The target is a DUF951 domain-containing protein from Bacillota, and the sequence used here may represent a single domain of it.

Target sequence: MLVRYEVGDIVKMKKSHPCGSDRWEITRTGIDFGLKCIGCGRYVLVPRPKFEKAVKEIVEHKAT

Starting nanobody: QLQLVESGGGLVQAGGSMRLSCAASGTLVPYAMGWHRQAPGKQRELVARIGDDFIKYDDSVKGRFTISRDNTKNTVYLQMNSLKVEDTAVYYCAALVDIGPGIDSAKMYWGQGTQVTVSS

Predicted structure:
């Protein structure tokens, strides 16, 4: 199944962040993905392949 | 290295107020700080967290607790109003430090905890 990721989507990661949350907001899409942790506000920029391997599922489809 | 020192705990009657403080010192600079609490027989749970452009509260304390930090970002405060017996717990200061660029590249540091007891 092909998954389309959009800015504002909330994703659940396979592993929890050290802050305890596994939820991240997508802030940027493309070759690199911008991600903001819902639990602590940490922002990271990761390559698309690394992001796709880390994601378990999309849990919410909307802009924030 | 990062050290966290809590203060301000103690005994208070239900409906009362209490202010907790936590001072961070050391060579590491946290990007977020906050408070967790652990009641006897329960898991440690997030109460409130503050960082740059970020504030989060547990639903059970919204409207009653306010987290803030000083201009240097080395000291955080938890103002606890309208206290309930259910708020009785050991309160731990916690800080998050950025240790790299990856998704999992953060580390949490903990204080030793301060007891808050709310009597009826």
């Amino acid at each position: 199944m092909l998954v389309r990721y959009e800015v504002g989507d909330i994703v659940k990661m396979k592993k929890s962040h050290p802050c305890g949350s596994d939820r991240w907001e997508i802030t940027r899409t493309g070759i690199d993905f911008g991600l903001k942790c819902i639990g602590c506000g940490r922002y990271v920029l990761v390559p698309r392949p690394k992001f796709e391997k880390a994601v378990k599922e999309i849990v919410e489809h909307k802009a924030t | 290295q990062l050290q966290l020192v809590e203060s301000g705990g103690g005994l208070v009657q239900a409906g009362g107020s209490m202010r907790l403080s936590c001072a961070a010192s050391g060579t590491l600079v946290p990007y977020a700080m906050g408070w967790h609490r652990q009641a006897p027989g329960k898991q440690r749970e997030l109460v409130a967290r503050i960082g740059d452009d970020f504030i989060k509260y547990d639903d059970s304390v919204k409207g009653r607790f306010t987290i803030s930090r000083d201009n240097t970002k080395n000291t955080v405060y938890l103002q606890m109003n309208s206290l309930k017996v259910e708020d009785t717990a050991v309160y731990y200061c916690a800080a998050l430090v950025d240790i790299g660029p990856g998704i999992d590249s953060a580390k949490m540091y903990w204080g030793q905890g301060t007891q808050v007891t709310v009597s009826s």

The site centres on two target loops, K14 to C19 and I38 to C40, and on neighbouring strands that carry R42 and the hydrophobic residues M13, W24, L35, V44 and V46. Numbering is sequential along each chain and follows no antibody scheme. All structures and binding outcomes here are predictions, with no affinity measurements behind them. Each round applies its swaps to the best nanobody so far, called the reference.

## Round 1

Together, A32L, D98E and A106Q are predicted to diminish binding greatly. In the reference, A32 in CDR1 grazes target C40, while in CDR3, D98 forms a salt bridge with target R42 and A106 rests on target P18. The variant has no reliable pose. All three side chains grow, so crowding is plausible, but no single swap can be blamed.

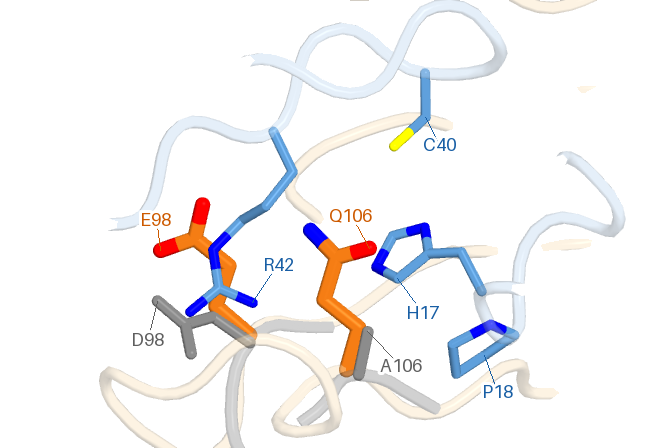
A106Q and D98E, with old side chains gray, new ones orange, and target H17, P18, C40 and R42 blue. Here and below, any dashes link polar atoms that lie close in one sampled model; the text follows the consensus of the predictions, so the two can differ.

## Round 2

With L96Y in CDR3, the nanobody is expected to be a much weaker binder. L96 lies against target C19 and C40, spanning both loops, and with tyrosine the complex cannot be modelled confidently. The larger, polar-tipped ring probably does not fit there.

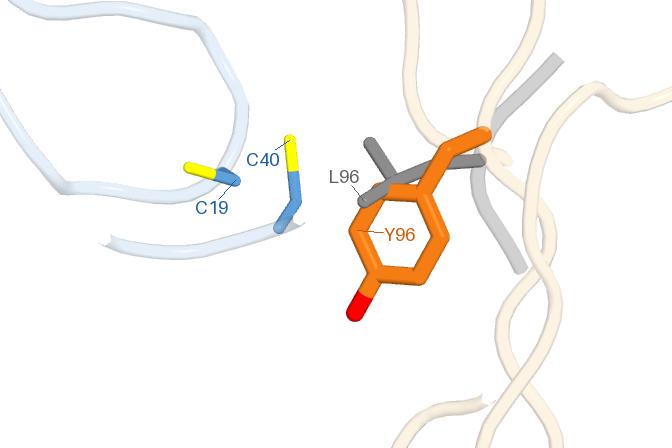
L96Y beside target C19 and C40.

## Round 3

The combination of R49K, I103V and A106R is predicted to be severely damaging. R49 in CDR2 normally hydrogen-bonds to the backbone of target C19 and G39, and I103 in CDR3 nestles against target W24, L35 and V46. No convincing pose remains. Shortening either side chain could cost these contacts, and arginine at 106 could crowd target P18.

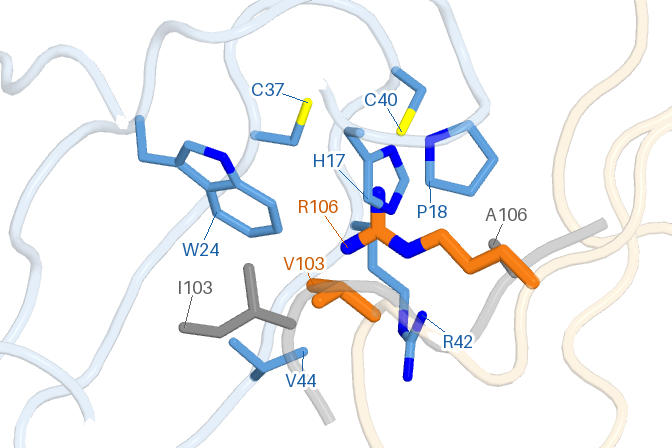
I103V and A106R, overlaid on the reference pose, with target H17, P18, W24, C37, C40, R42 and V44.

## Round 4

A32K, D104T and S105R are predicted to diminish binding sharply. Beforehand, A32 and D104 only skim the target loops, and S105 makes a backbone hydrogen bond to target R42. The variant cannot be placed reliably. Each swap makes the binder more positive, which may suit the surroundings of target K15 and R42 poorly.

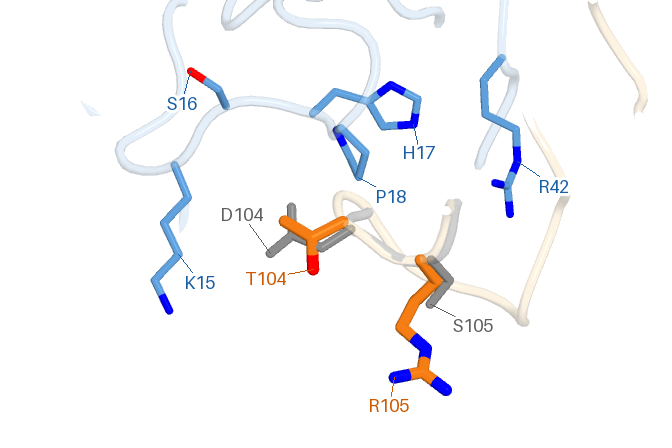
D104T and S105R near target K15, S16, H17, P18 and R42.

## Round 5

The D98W variant is expected to be a weaker binder. Tryptophan lies against target R42 but cannot form the salt bridge, and the binder's I103 loses contact with target L35. Aromatic packing seems a poor substitute for charge pairing here.

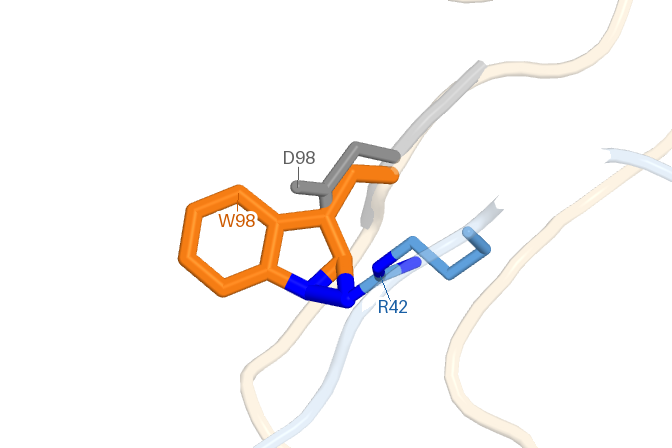
D98W next to target R42.

## Round 6

G102K in CDR3 is predicted to boost binding, and the variant becomes the reference. Glycine only brushes target R42 and V44, whereas K102 makes a backbone hydrogen bond to that arginine. The binder's I103 gains a similar bond, and A106 now also touches target R42. Since the new bonds use the backbone, the benefit may come from how the loop settles more than from lysine's charge.

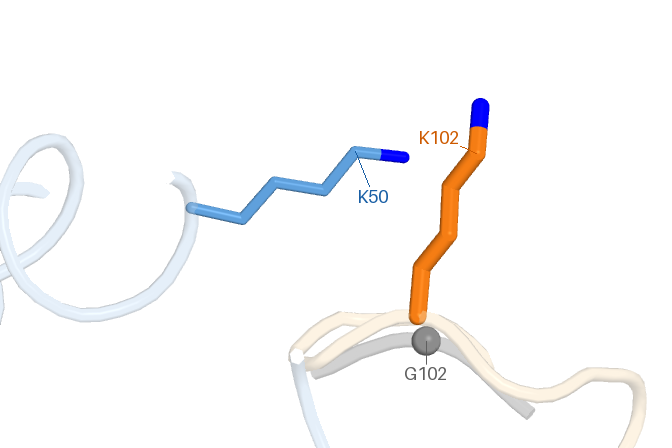
G102K shown with target K50.

## Round 7

R49E is predicted to be highly damaging. In the reference, R49 donates a hydrogen bond to the backbone of target G39 and leans on target C40. Glutamate is shorter and cannot donate that bond, which may explain why no dependable pose emerges.

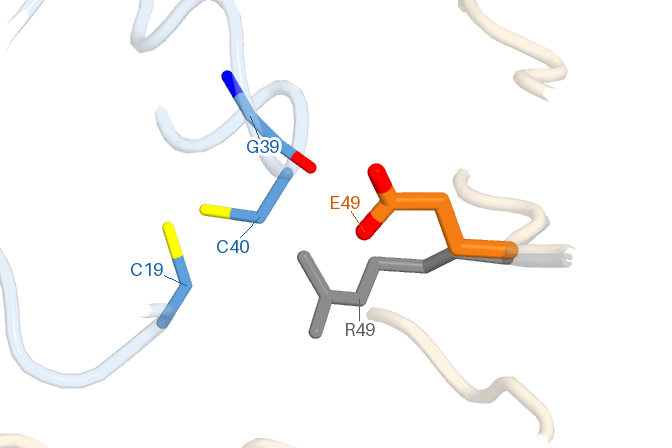
R49E, overlaid on the reference pose, with target C19, G39 and C40.

## Round 8

R49G is expected to give a far weaker binder. Glycine has no side chain to reach target G39 or C40, and the pose is again uncertain. Because this swap adds no negative charge, the loss of arginine itself appears sufficient to upset the interface.

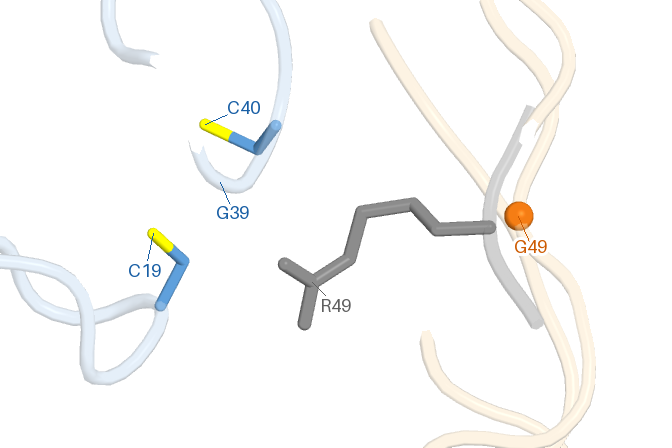
R49G facing target C19, G39 and C40.

## Round 9

Y31F, D53N and I103L are predicted to be tolerated, leaving the reference unchanged. F31 in CDR1 keeps tyrosine's contacts with target C40 and R42, suggesting that the hydroxyl is dispensable. Position 53 in CDR2 stays at the fringe of target K36. L103 keeps its backbone bond and its packing against target W24 and V46, while trading target L35 for M13 and V44. This hydrophobic patch seems to accept either branched side chain.

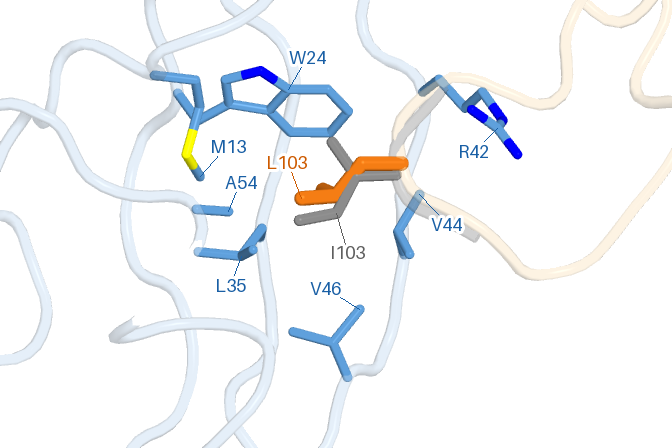
I103L among target M13, W24, L35, R42, V44, V46 and A54.

## Round 10

D104Y in CDR3 is predicted to be advantageous and is carried forward. Aspartate has only glancing contact with target H17, P18 and R42, whereas tyrosine lies along target K15, S16 and H17. Its broad ring probably helps by covering more of that loop. One possible liability also appears, as the binder's K102 now sits near another positive residue, target K50.

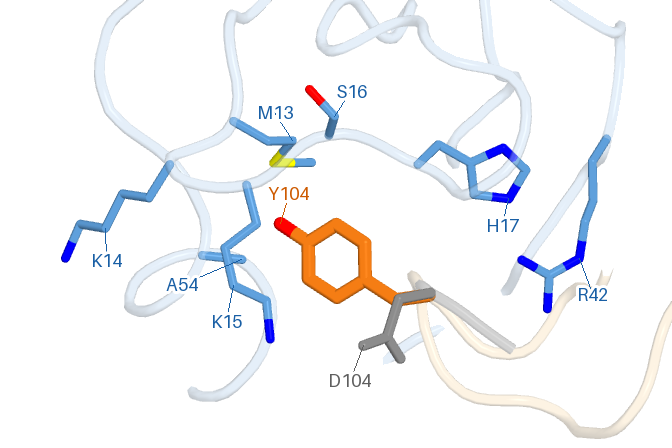
D104Y with target M13, K14, K15, S16, H17, R42 and A54.

## Round 11

With V29P, K102G and S105D, the nanobody is expected to be a stronger binder, and all three swaps enter the reference. Position 29 in CDR1 has no lasting target contact before or after. Restoring G102 removes the charge near target K50 yet keeps the backbone bond to target R42, so that bond does not require lysine. D105 retains its own backbone bond to the arginine, while Y104 loses contact with target H17. Better charge matching or a stiffer CDR1 could explain the gain, but the contributions cannot be separated.

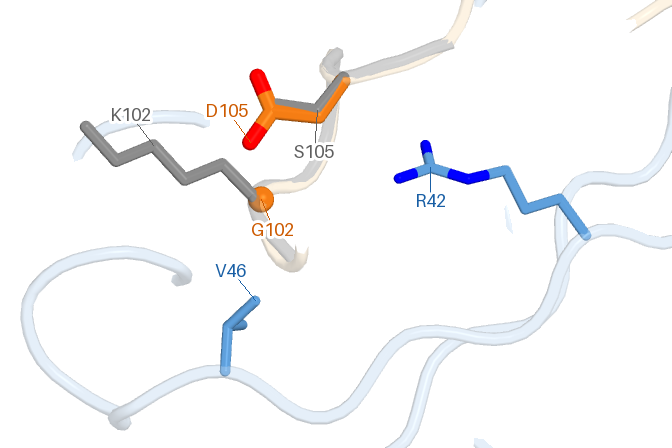
K102G and S105D near target R42 and V46.

## Round 12

G100D in CDR3 is predicted to diminish binding greatly. The backbone hydrogen bond to target R42 survives, although the binder's A106 slips off target P18. That small change hardly explains the result. Glycine may permit a loop shape that aspartate strains.

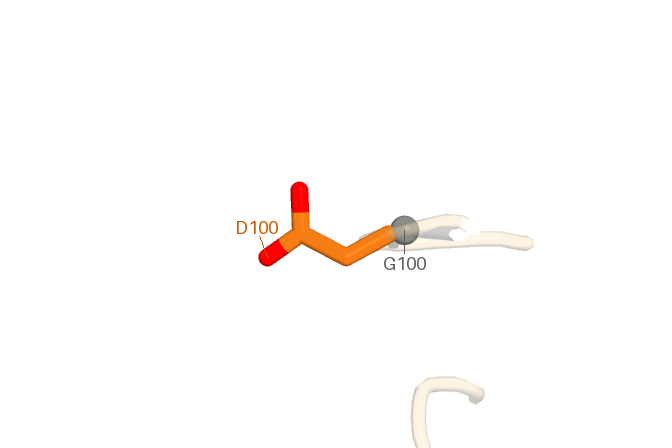
G100D, with no target residue close enough to be drawn.

## Round 13

M108V in CDR3 is predicted to be neutral and is not adopted. Methionine touches target C19, whereas valine touches target P18, and the binder's L96 loses contact with target C40. One hydrophobic contact appears able to stand in for another here.

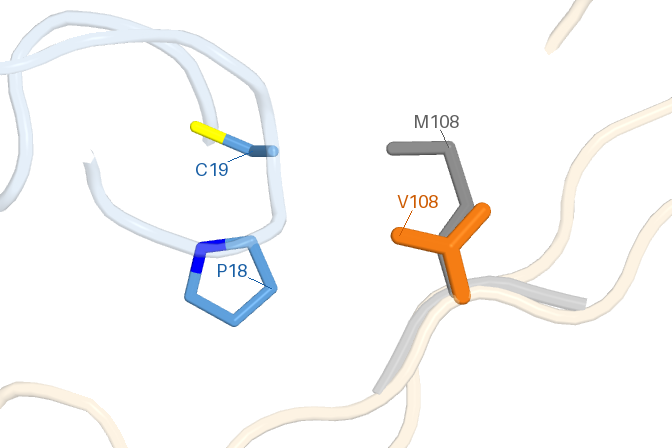
M108V beside target P18 and C19.

## Round 14

F54V, I103P and Y104G are expected to yield a much weaker binder. F54 in CDR2 covers target I38 through G41, of which valine reaches only C40. P103 keeps its backbone bond to target R42 and adds one to target H17, but loses target L35. G104 gives up the ring's contacts with target K15 and S16. Reduced packing or an altered CDR3 shape could be responsible.

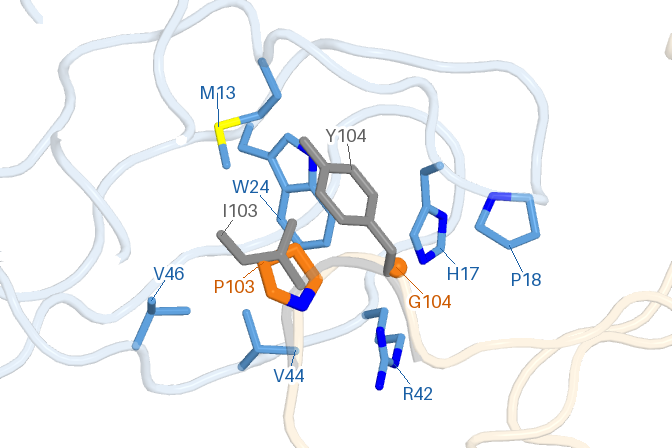
I103P and Y104G with target M13, H17, P18, W24, R42, V44 and V46.

## Round 15

On its own, A106Q is predicted to be severely damaging. Glutamine keeps alanine's contacts with target P18 and R42 and adds packing and a hydrogen bond to target H17. The binder's Y104 also gains contact with that histidine and a bond to the backbone of target K15. These additions do not explain the loss, though the space may comfortably fit only a small residue.

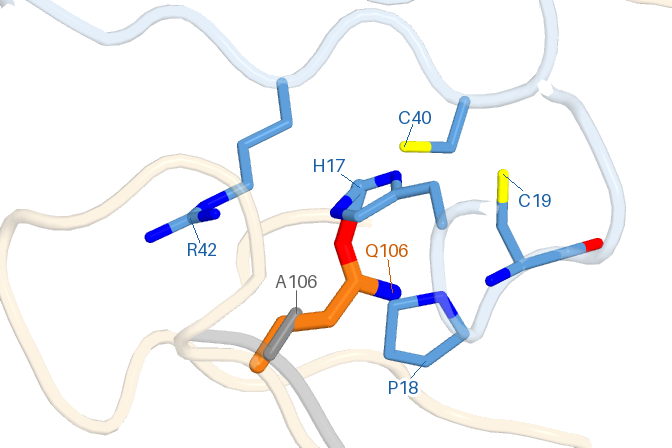
A106Q amid target H17, P18, C19, C40 and R42.

## Round 16

D105Y is predicted to diminish binding. Both residues make the backbone hydrogen bond to target R42, so the contacts offer no explanation. A compact, negative side chain may suit the arginine's neighbourhood better than a bulky neutral ring.

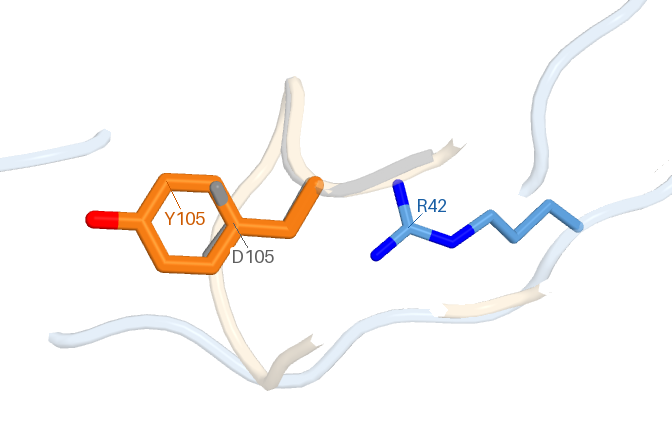
D105Y next to target R42.

## Round 17

The variant carrying R49Y, K56R and P101A is expected to be a far weaker binder. Y49 still touches target C40 but lacks the bond to the backbone of target G39. R56 in CDR2 meets that glycine more firmly than lysine does, and position 101 in CDR3 still just skims the target strand. Given rounds 7 and 8, losing R49 is the likeliest cause, although it is not isolated here.

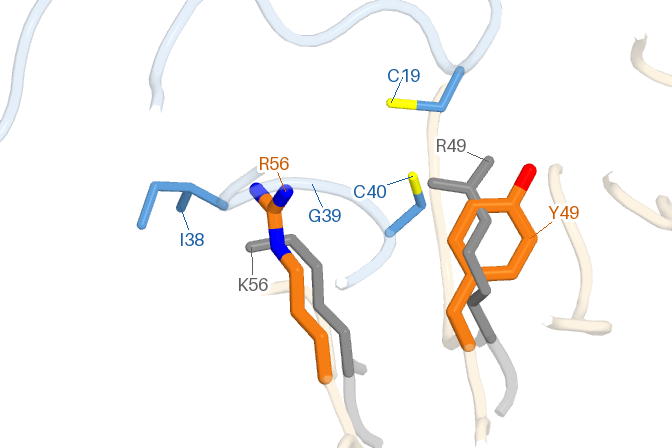
R49Y and K56R facing target C19, I38, G39 and C40.

## Round 18

F54W, G102Y and I103L are predicted to diminish binding sharply. W54 loses target I38, L103 exchanges target L35 for M13, and Y104 regains target H17. The backbone bonds from positions 102 and 103 to target R42 persist. Since leucine is tolerated within the round 9 combination, suspicion falls on the larger rings at 54 and 102, but the contacts do not settle the matter.

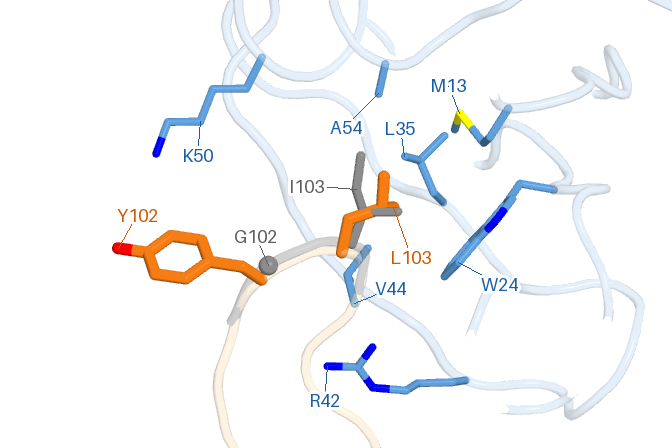
I103L and G102Y with target M13, W24, L35, R42, V44, K50 and A54.

## Round 19

F54V alone is predicted to be tolerated, and the reference stays as it is. Contact with target I38 through G41 shrinks to C40 alone, so the ring apparently contributes little. This points to I103P, Y104G or a combined effect as the source of the loss in round 14.

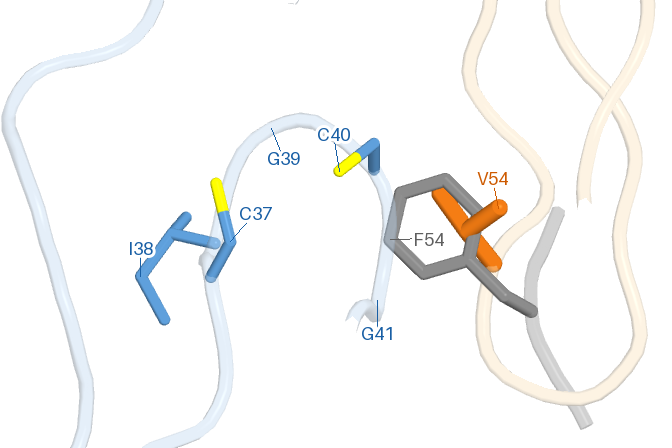
F54V beside target C37, I38, G39, C40 and G41.

## The resulting design

The best design is the reference from round 11, which differs from the start by V29P, D104Y and S105D. It is expected to be a much stronger binder than the starting nanobody, and its interface is modelled with confidence.

Final sequence: QLQLVESGGGLVQAGGSMRLSCAASGTLPPYAMGWHRQAPGKQRELVARIGDDFIKYDDSVKGRFTISRDNTKNTVYLQMNSLKVEDTAVYYCAALVDIGPGIYDAKMYWGQGTQVTVSS

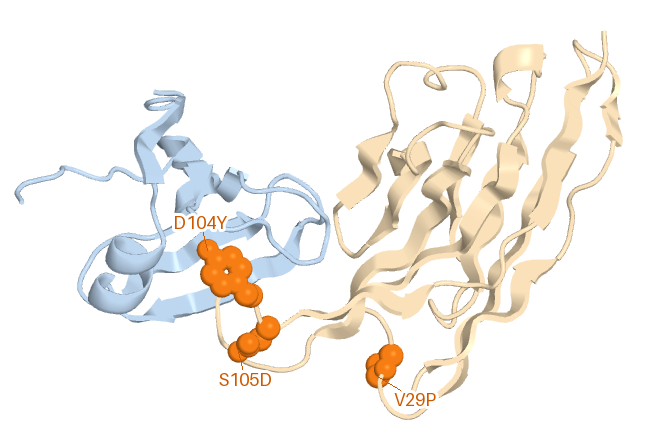
The final complex, with the target pale blue, the binder pale orange, and side chains that differ from the start as orange spheres.

The predictions favor a CDR3 that wraps around target R42, with a salt bridge from D98 and backbone hydrogen bonds from positions 100, 102, 103 and 105. They favor glycine at 100, alanine at 106 and a compact residue such as aspartate at 105. A branched hydrophobic residue at 103 suits the patch around target W24 and V46, and tyrosine at 104 covers target K15 and S16. Around target C19, G39 and C40, the preferred partners are arginine at 49 and leucine at 96. There is more latitude at 31, which accepts phenylalanine, and at 54 and 108, which accept valine.

The changes to avoid, on these predictions, are replacing R49, giving up the salt bridge at 98, and adding bulk at 96, 100, 105 or 106, even when the larger side chain makes extra contacts. Positive charge close to target R42 or K50 also deserves caution, although that evidence comes from combined swaps.